# Shaping a minibinder against a polyketide cyclase

The target, a polyketide cyclase from Micrococcales: MIHDDIVSQETYWEVASVPVVTQGRAVIDVPASTAWALLADYANDPLWRKGVTRMDQRPQGLVCDGAHVVEELRILGRTVVTQIELHDVQPGTSFAWRAIDGPGAHGTRAIIPLGSARCEIRTYREITLRGLDRLLHPVVSWSMARTERDDLRRAAALVAEHAASR

The starting binder, 75 residues long: DDDEEREERIRELLEIKDLFLKLLSDDDDDDDDDDDEEEELRETLEEYFRIARKHADDAADGFGSVLAAFAYYSN

Here is the predicted structure of the unmutated complex.
């Protein structure tokens, strides 16, 4: 039992991490299969995710287990490259992703039918803040939530436009 | 040189701070409630960078990870 060193050990401990979690939802008046065809293909992400300039999924096409995605983003004048791996793919319904490098990050996308002519897009995103970054939890949380809300609005518009053009 | 690396980290911190402050101020369609939240976020950001600058001498890689996280997950 260690009584006297708790404070100094805890200030040094790598326990210094917390998650930031964001969730987004958008309802679209299109069939779930229409939304899936667009939003479960990472090649389309530049059309609705702000700042995404390149996406390279291998193998190309709809998401599948073990697919590897290289993403290039332009954020506030900086170019950032991320790599993720896809897993737990349920075709037509949902999939999960996790970052392979960089800060810890993972999430999901899901398309939930609301009848034959409507669906709901759901997103989940989690990142890990470590050390002094934990002080930024409110700022990072705000930025991630705003980004997800704005991106989902664009995703809904993209899917609706695609359905109307048929 | 450690001094040159430290100066570069501080410069990078200040650049990232300025970009986030600009991002907070570019939200032109907010109502009055958003103004109060923006000020709180601005104060949080200023406090973080004050602390981070103070610790720039002690940690070579901590701030690189922070700056990368900001670039990844903010808009």
């Amino acid at each position: 039992m260690i009584h006297d060193d708790i404070v100094s050990q805890e200030t040094y401990w790598e326990v210094a991490s917390v998650p930031v979690v964001t969730q987004g939802r958008a309802v679209i008046d299109v069939p779930a299969s229409t939304a899936w065809a667009l939003l479960a293909d990472y090649a389309n992400d530049p059309l609705w995710r702000k700042g995404v300039t390149r996406m390279d999924q291998r193998p190309q096409g709809l998401v599948c287990d073990g697919a590897h995605v290289v993403e290039e983003l332009r954020i506030l004048g900086r170019t950032v490259v991320t790599q993720i791996e896809l897993h737990d793919v349920q075709p037509g319904t949902s999939f999960a992703w996790r970052a392979i490098d960089g800060p810890g990050a993972h999430g999901t996308r899901a398309i939930i039918p609301l009848g034959s002519a409507r669906c709901e897009i759901r997103t989940y995103r989690e990142i890990t803040l470590r050390g002094l970054d934990r002080l930024l939890h409110p700022v990072v949380s705000w930025s991630m939530a705003r980004t997800e809300r704005d991106d989902l609005r664009r995703a809904a518009a993209l899917v609706a436009e695609h359905a109307a053009s048929r | 040189d450690d001094d040159e690396e430290r100066e570069e980290r501080i410069r990078e911190l200040l650049e990232i701070k300025d970009l986030f402050l600009k991002l907070l101020s570019d939200d032109d369609d907010d109502d009055d409630d958003d103004d109060d939240e923006e000020e709180e976020l601005r104060e949080t950001l200023e406090e973080y960078f004050r602390i981070a600058r103070k610790h720039a001498d002690d940690a070579a890689d901590g701030f690189g990870s922070v700056l990368a996280a900001f670039a990844y997950y903010s808009n």

The site combines a largely hydrophobic helical stretch of the target, from L132 to M144, with neighbouring strands and loops, and is bordered by target R78 and R146. The binder presents three helices to it. Every structure and binding effect described here comes from computation, not experiment.

Each mutant carries one or more replacements in the binder and is compared with the current lead, initially the starting design.

## The binder's helices and the hydrophobic patch

The first mutant, L19V/L45M/Y72V, changes all three helices. Binder L19 rests on target L76, L45 grazes target L136 and V139, and Y72 lies against target T82 and P103. It is predicted to bind worse. The model cannot place it reliably, so there are no new contacts to read, and no single replacement can be blamed.

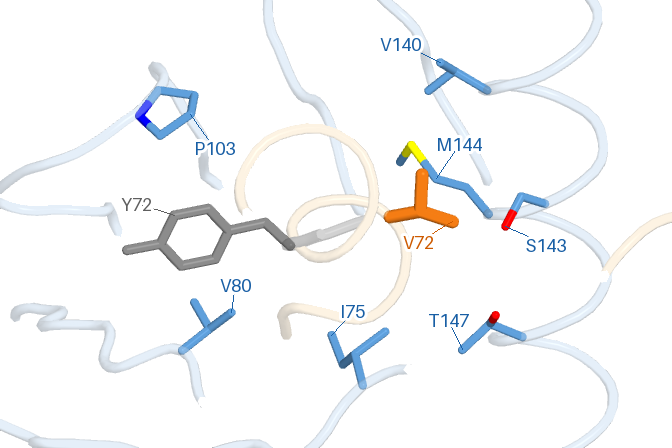
Y72V laid onto the earlier pose near target V80, P103 and M144, with the old side chain gray, the new one orange and target residues blue. In every panel, a dashed line is a polar contact in that particular model; the text follows the consensus of the predictions, so the two can differ.

D28P alters a binder loop residue that has no lasting contact with the target. Predicted affinity holds level. The proline also stays clear of the target, and the loop appears to tolerate its stiffer backbone.

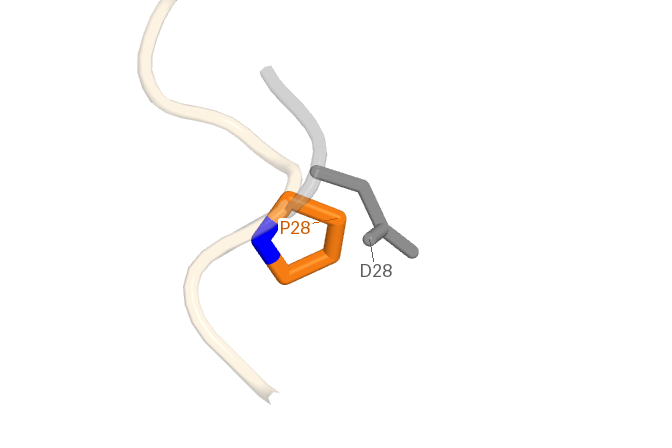
D28P, with no target residue near enough to draw.

L45A, on its own, shortens the helix 2 leucine that brushes target L136 and V139. The result is a predicted loss, with no dependable pose. So light a contact hardly explains this; the leucine may also support the binder's own fold.

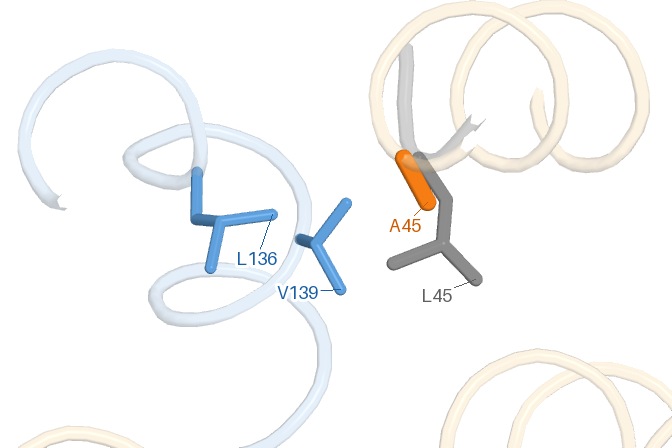
L45A beside target L136 and V139.

L41Q/L45A repeats that truncation and also replaces binder L41, which sits against target P138, V139 and W142. Predicted affinity falls sharply, and again the pose is uncertain. Since L45A alone costs less, the glutamine probably adds harm by bringing a polar amide to a nonpolar surface.

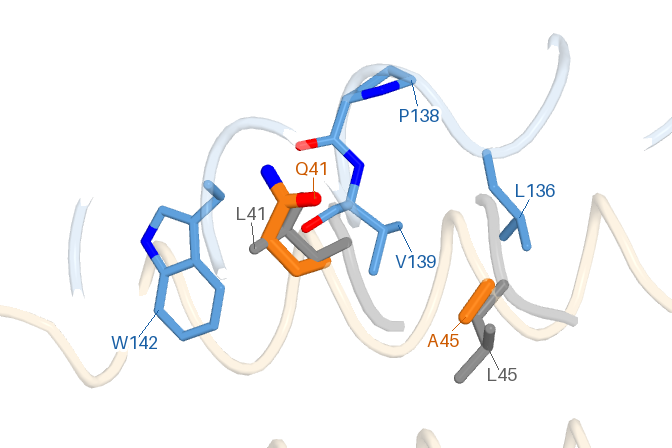
L41Q and L45A with target L136, P138, V139 and W142.

## The binder's C-terminus and its flanks

N75W enlarges the binder's terminal residue, which touches target K50. Predicted binding is essentially unchanged. The tryptophan settles among target Y42, R49, W97 and R125, so there is room for a large ring, but these new contacts bring no net benefit.

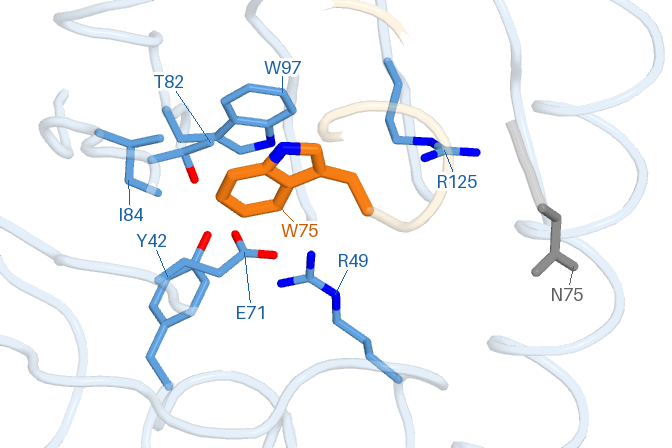
N75W near target Y42, R49, W97 and R125, with the old binder laid onto the new pose.

D27A/Y73A removes two side chains. Binder D27, in the loop after helix 1, forms a salt bridge with target R146, while Y73 in helix 3 presses on target A105, I127 and M144. This mutant is predicted to bind better and becomes the current lead.

Binder A27 now touches target W142. A73 still reaches target I127 and M144, and its backbone hydrogen-bonds to target R125. Nearby, binder Y72 picks up target Q83 and N75 picks up target Y42. Losing the bulky ring may let the end of helix 3 seat more closely, though the two replacements are not separated here.

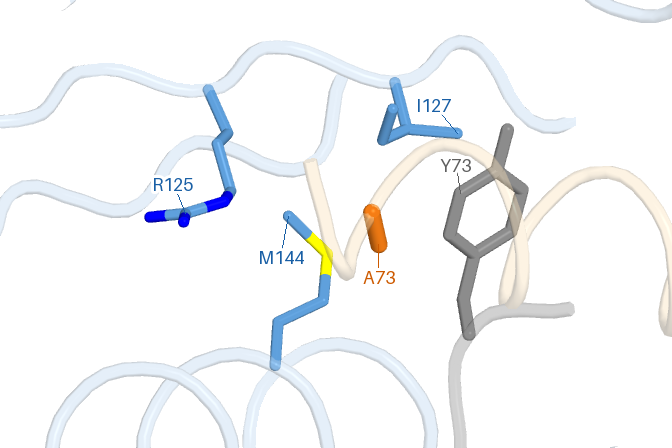
Y73A with target R125, I127 and M144, the old binder laid onto the new pose.

L41F/A73S puts a ring in place of the leucine on target P138, V139 and W142, and adds a hydroxyl to the alanine on target I127 and M144. Predicted affinity falls. Binder F41 no longer reaches target P138, and S73 keeps the backbone hydrogen bond but loses target I127. Either a poorly fitting ring or a polar group in a greasy spot could be responsible.

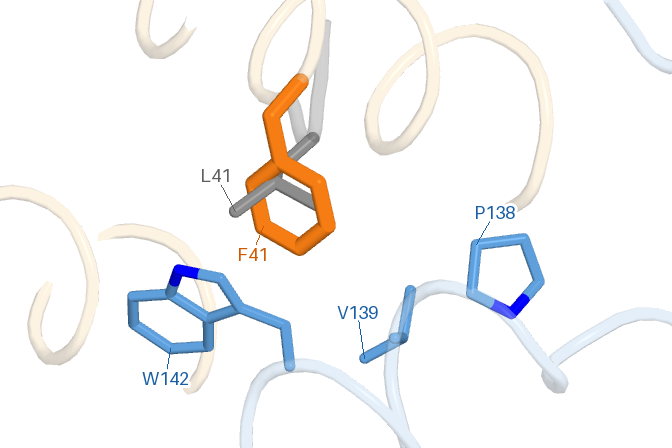
L41F against target P138, V139 and W142.

S74D/N75D adds negative charge to the binder's tip. In the current lead, S74 hydrogen-bonds to target R49, and N75 bonds to target Y42, R109 and R125 while resting on W97. The pair gives a predicted loss. Binder D74 touches target L73 and lies close to the like-charged target D151, and D75 holds no stable contact. Despite the nearby arginines, repulsion and lost hydrogen bonds seem to dominate.

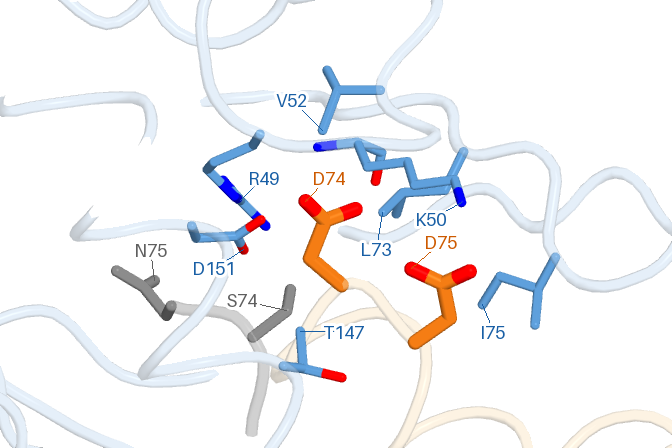
S74D and N75D near target R49, K50, L73 and D151, with the old binder laid onto the new pose.

## The edges of the site and helix 3

L19A/A27D/L45V shortens the binder leucines on target L76 and V139, and restores aspartate where A27 touches target W142. Predicted affinity rises, and all three replacements pass into the current lead.

Binder A19 and V45 keep their predecessors' partners, and D27 recovers the salt bridge to target R146. Binder F20 also gains target L136, and A71 gains target I75. Smaller side chains may let their neighbours approach the target, with valine retaining bulk that alanine lacked at position 45, but the individual contributions are unresolved.

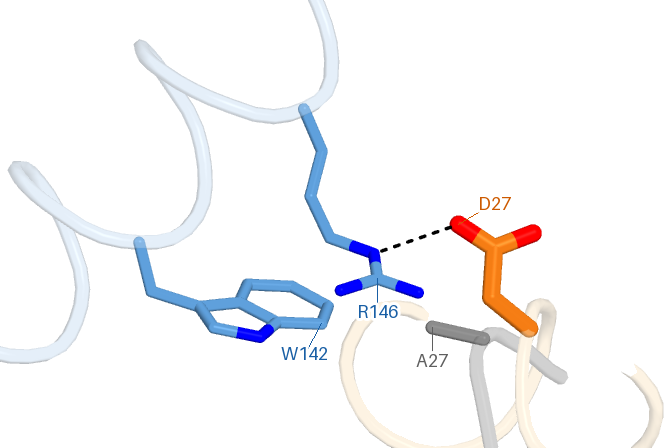
A27D beside target W142 and R146.

F63T/Y72F changes a binder loop residue with no regular target partner, along with a well-embedded tyrosine. Binder Y72 now lies among target T82, Q83, I84, A99, P103 and A105, hydrogen-bonding to Q83 and D101. There is no appreciable predicted change. Binder T63 stays off the target, while F72 gives up the hydrogen bonds, keeps most of the packing and adds target W97. The ring seems to matter more than its hydroxyl.

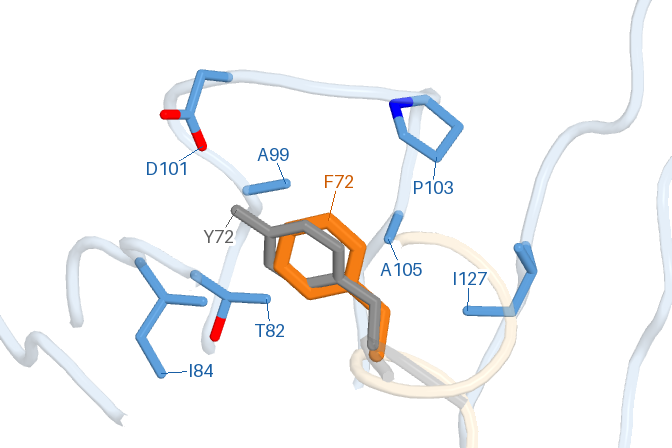
Y72F among target T82, I84, A99, D101, P103 and A105.

A19V/L67F/A69L enlarges three binder residues. A19 touches target L76, L67 touches target L76 and R78, and A69 just skims target P103, I127 and L129. The mutant is predicted to bind worse. V19 and F67 keep the same partners and L69 meets target P103 and L129, but binder I16, F20 and V45 lose their respective contacts with target R78, L76 and V139. The combined bulk may push these neighbours out of place.

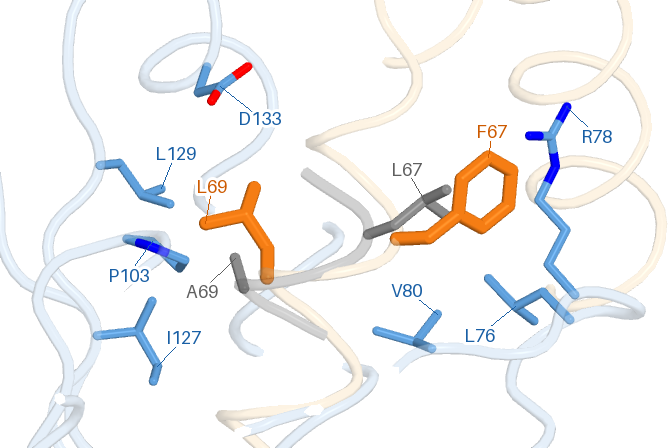
L67F and A69L near target L76, R78, P103 and L129.

D28P returns in this newer background, where the aspartate still has no steady partner. Predicted binding stays about the same. The proline only grazes target R146, consistent with a peripheral position.

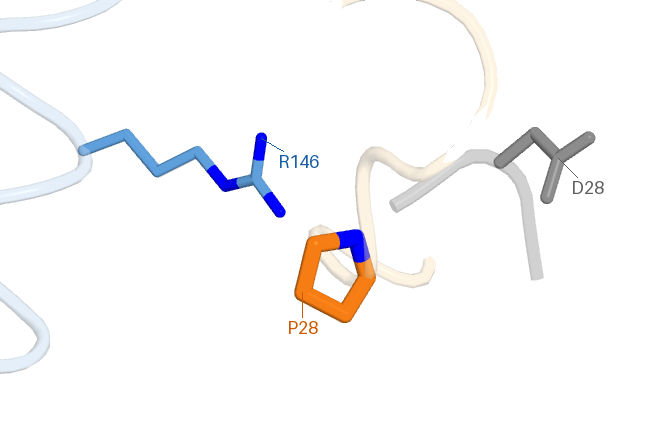
D28P near target R146, with the old binder laid onto the new pose.

I16L/A69I/N75H replaces the binder isoleucine on target R78, the alanine skimming target P103, I127 and L129, and the asparagine bonded to target Y42 and R109. The prediction shows neither gain nor loss. Binder L16 shifts to target L76, and I69 meets target P103, L129, D133 and V140. H75 hydrogen-bonds to target E71 and T82 instead, while binder S74 loses its side-chain bond to target R49. New contacts appear to offset lost ones.

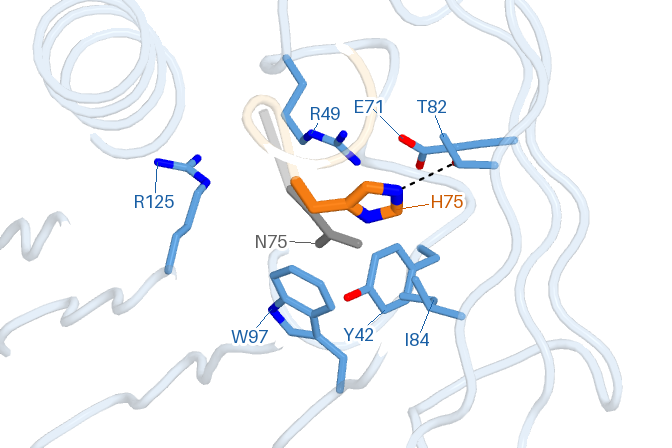
N75H among target Y42, R49, E71, T82 and W97.

## Helix 2, the acidic loop and the aromatic pocket

A56V enlarges a helix 2 residue that makes no sustained contact with the target. It yields a predicted gain and joins the current lead. The valine does not engage the target either; elsewhere, binder D27 gains target W142 and S65 loses a hydrogen bond to target D133. These contacts do not explain the gain, which might come from packing within the binder.

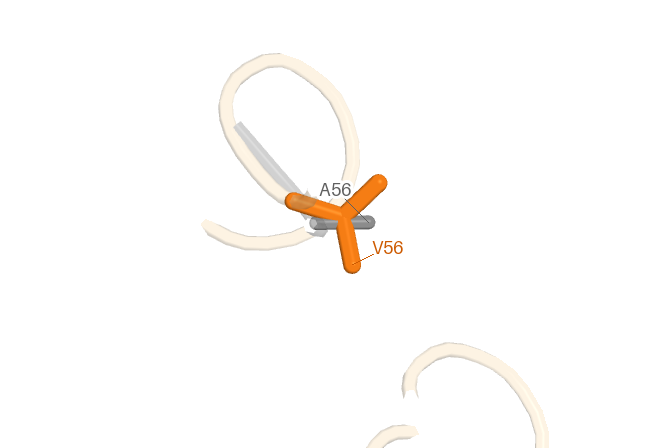
A56V, with no target residue close enough to show.

Y72F now tests the tyrosine alone, in its pocket of target T82, I84, A99, P103 and A105, where it hydrogen-bonds to Q83 and D101. Predicted affinity barely moves. Phenylalanine occupies the same pocket and adds target W97, supporting the idea that the hydroxyl is dispensable.

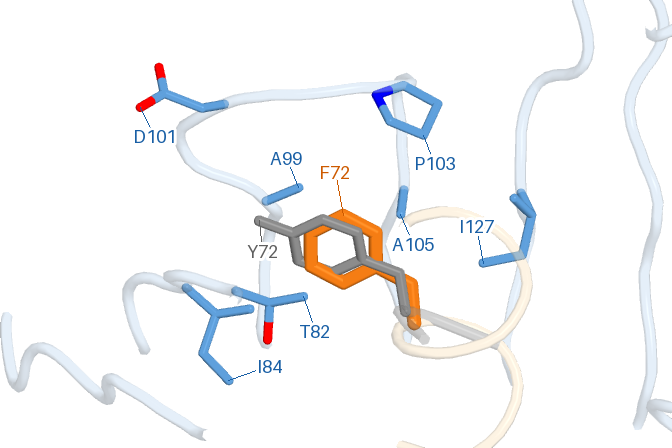
Y72F with target T82, I84, D101, P103 and A105.

D27A isolates the binder aspartate that touches target W142 and pairs with R146. The mutant is predicted to bind about as well. Alanine touches both residues without a salt bridge, which is perhaps too exposed to water to be worth much. This suggests that the earlier gains owed more to the replacements accompanying those at position 27.

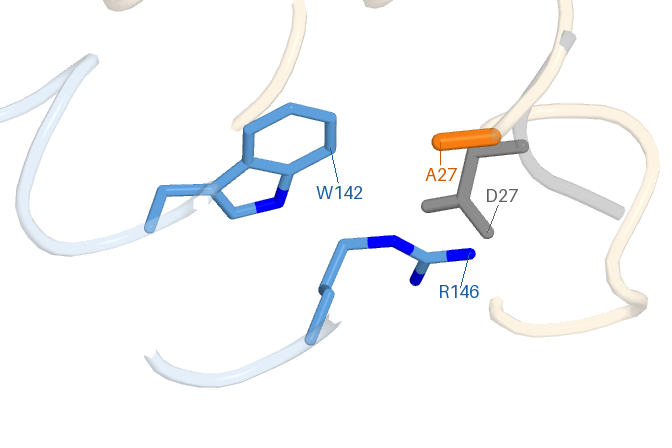
D27A next to target W142 and R146.

D27A/D28P/Y72F together removes the salt bridge to target R146, the unpartnered aspartate beside it, and the hydroxyl bonded to target Q83 and D101. Predicted binding remains level. Binder A27 rests on target W142, P28 brushes target R146, and F72 stays in its pocket. Three individually neutral replacements do not add up to a gain.

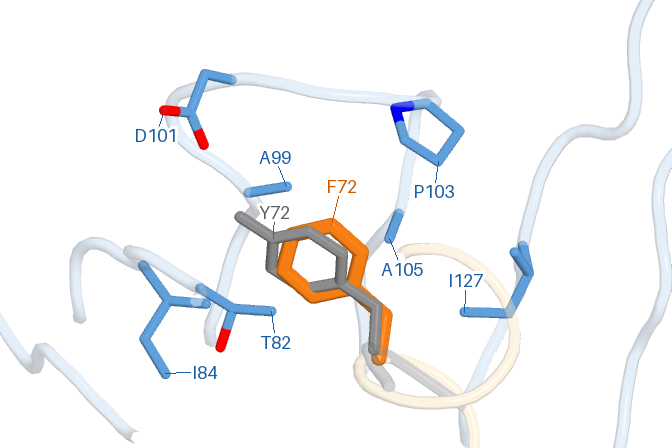
Y72F surrounded by target T82, I84, A99, P103 and A105.

D28P/Y48H/N75H combines the loop proline with two histidines. Binder Y48, in helix 2, lies on target L132 and L136 and hydrogen-bonds to D133, while N75 bonds to target Y42 and R109. The outcome is a large predicted loss.

Binder H48 touches target L135 and L136 but loses L132 and the D133 bond, and binder I51 also leaves target L132. P28 stays off the target, and H75 bonds to target E71. Since D28P and N75H each appeared in neutral mutants, the smaller, more polar ring at 48 is the likeliest cause, although it is not tested alone.

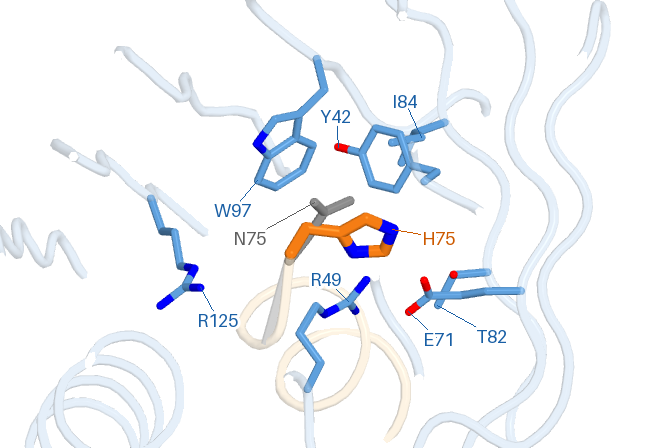
N75H near target R49, E71, T82, I84 and W97.

## What this target asks of a binder

The best design overall carries L19A/L45V/A56V/Y73A. It has a confidently modelled interface and is predicted to bind far better than the start.

Its sequence: DDDEEREERIRELLEIKDAFLKLLSDDDDDDDDDDDEEEELRETVEEYFRIARKHVDDAADGFGSVLAAFAYASN

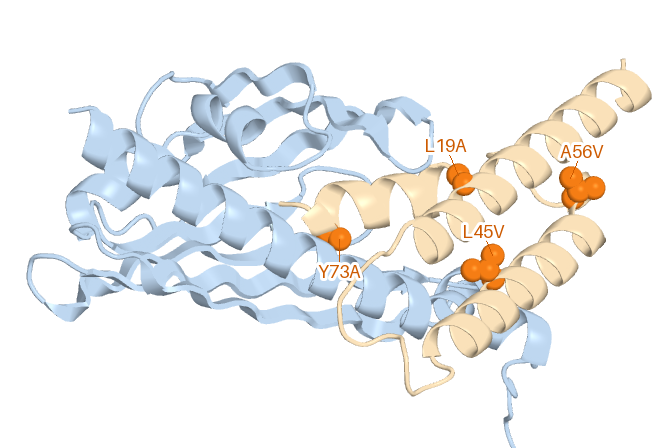
The whole final complex, with the target pale blue, the binder pale orange and side chains that differ from the start as orange spheres.

The predictions favor hydrophobic coverage of the target surface from L132 to W142. Binder L41 and Y48 appear central, joined by F20, V45 and F70. Helix 3 suits an aromatic ring at 72, either tyrosine or phenylalanine, followed by a small alanine at 73 against target I127 and M144. Alanine at 19 and valine at 45 work in combination, and valine at 56 helps without touching the target.

At the tip, binder S74 and N75 supply neutral hydrogen-bonding groups, though 75 also accepts larger rings. Positions 27 and 28 are permissive, and the salt bridge to target R146 is optional.

The predictions argue against alanine at 45 and an acidic pair at 74 and 75. With less certainty, because the replacements came in groups, they also disfavor glutamine at 41, histidine at 48, phenylalanine at 41 together with serine at 73, and added bulk at 19, 67 and 69 at once.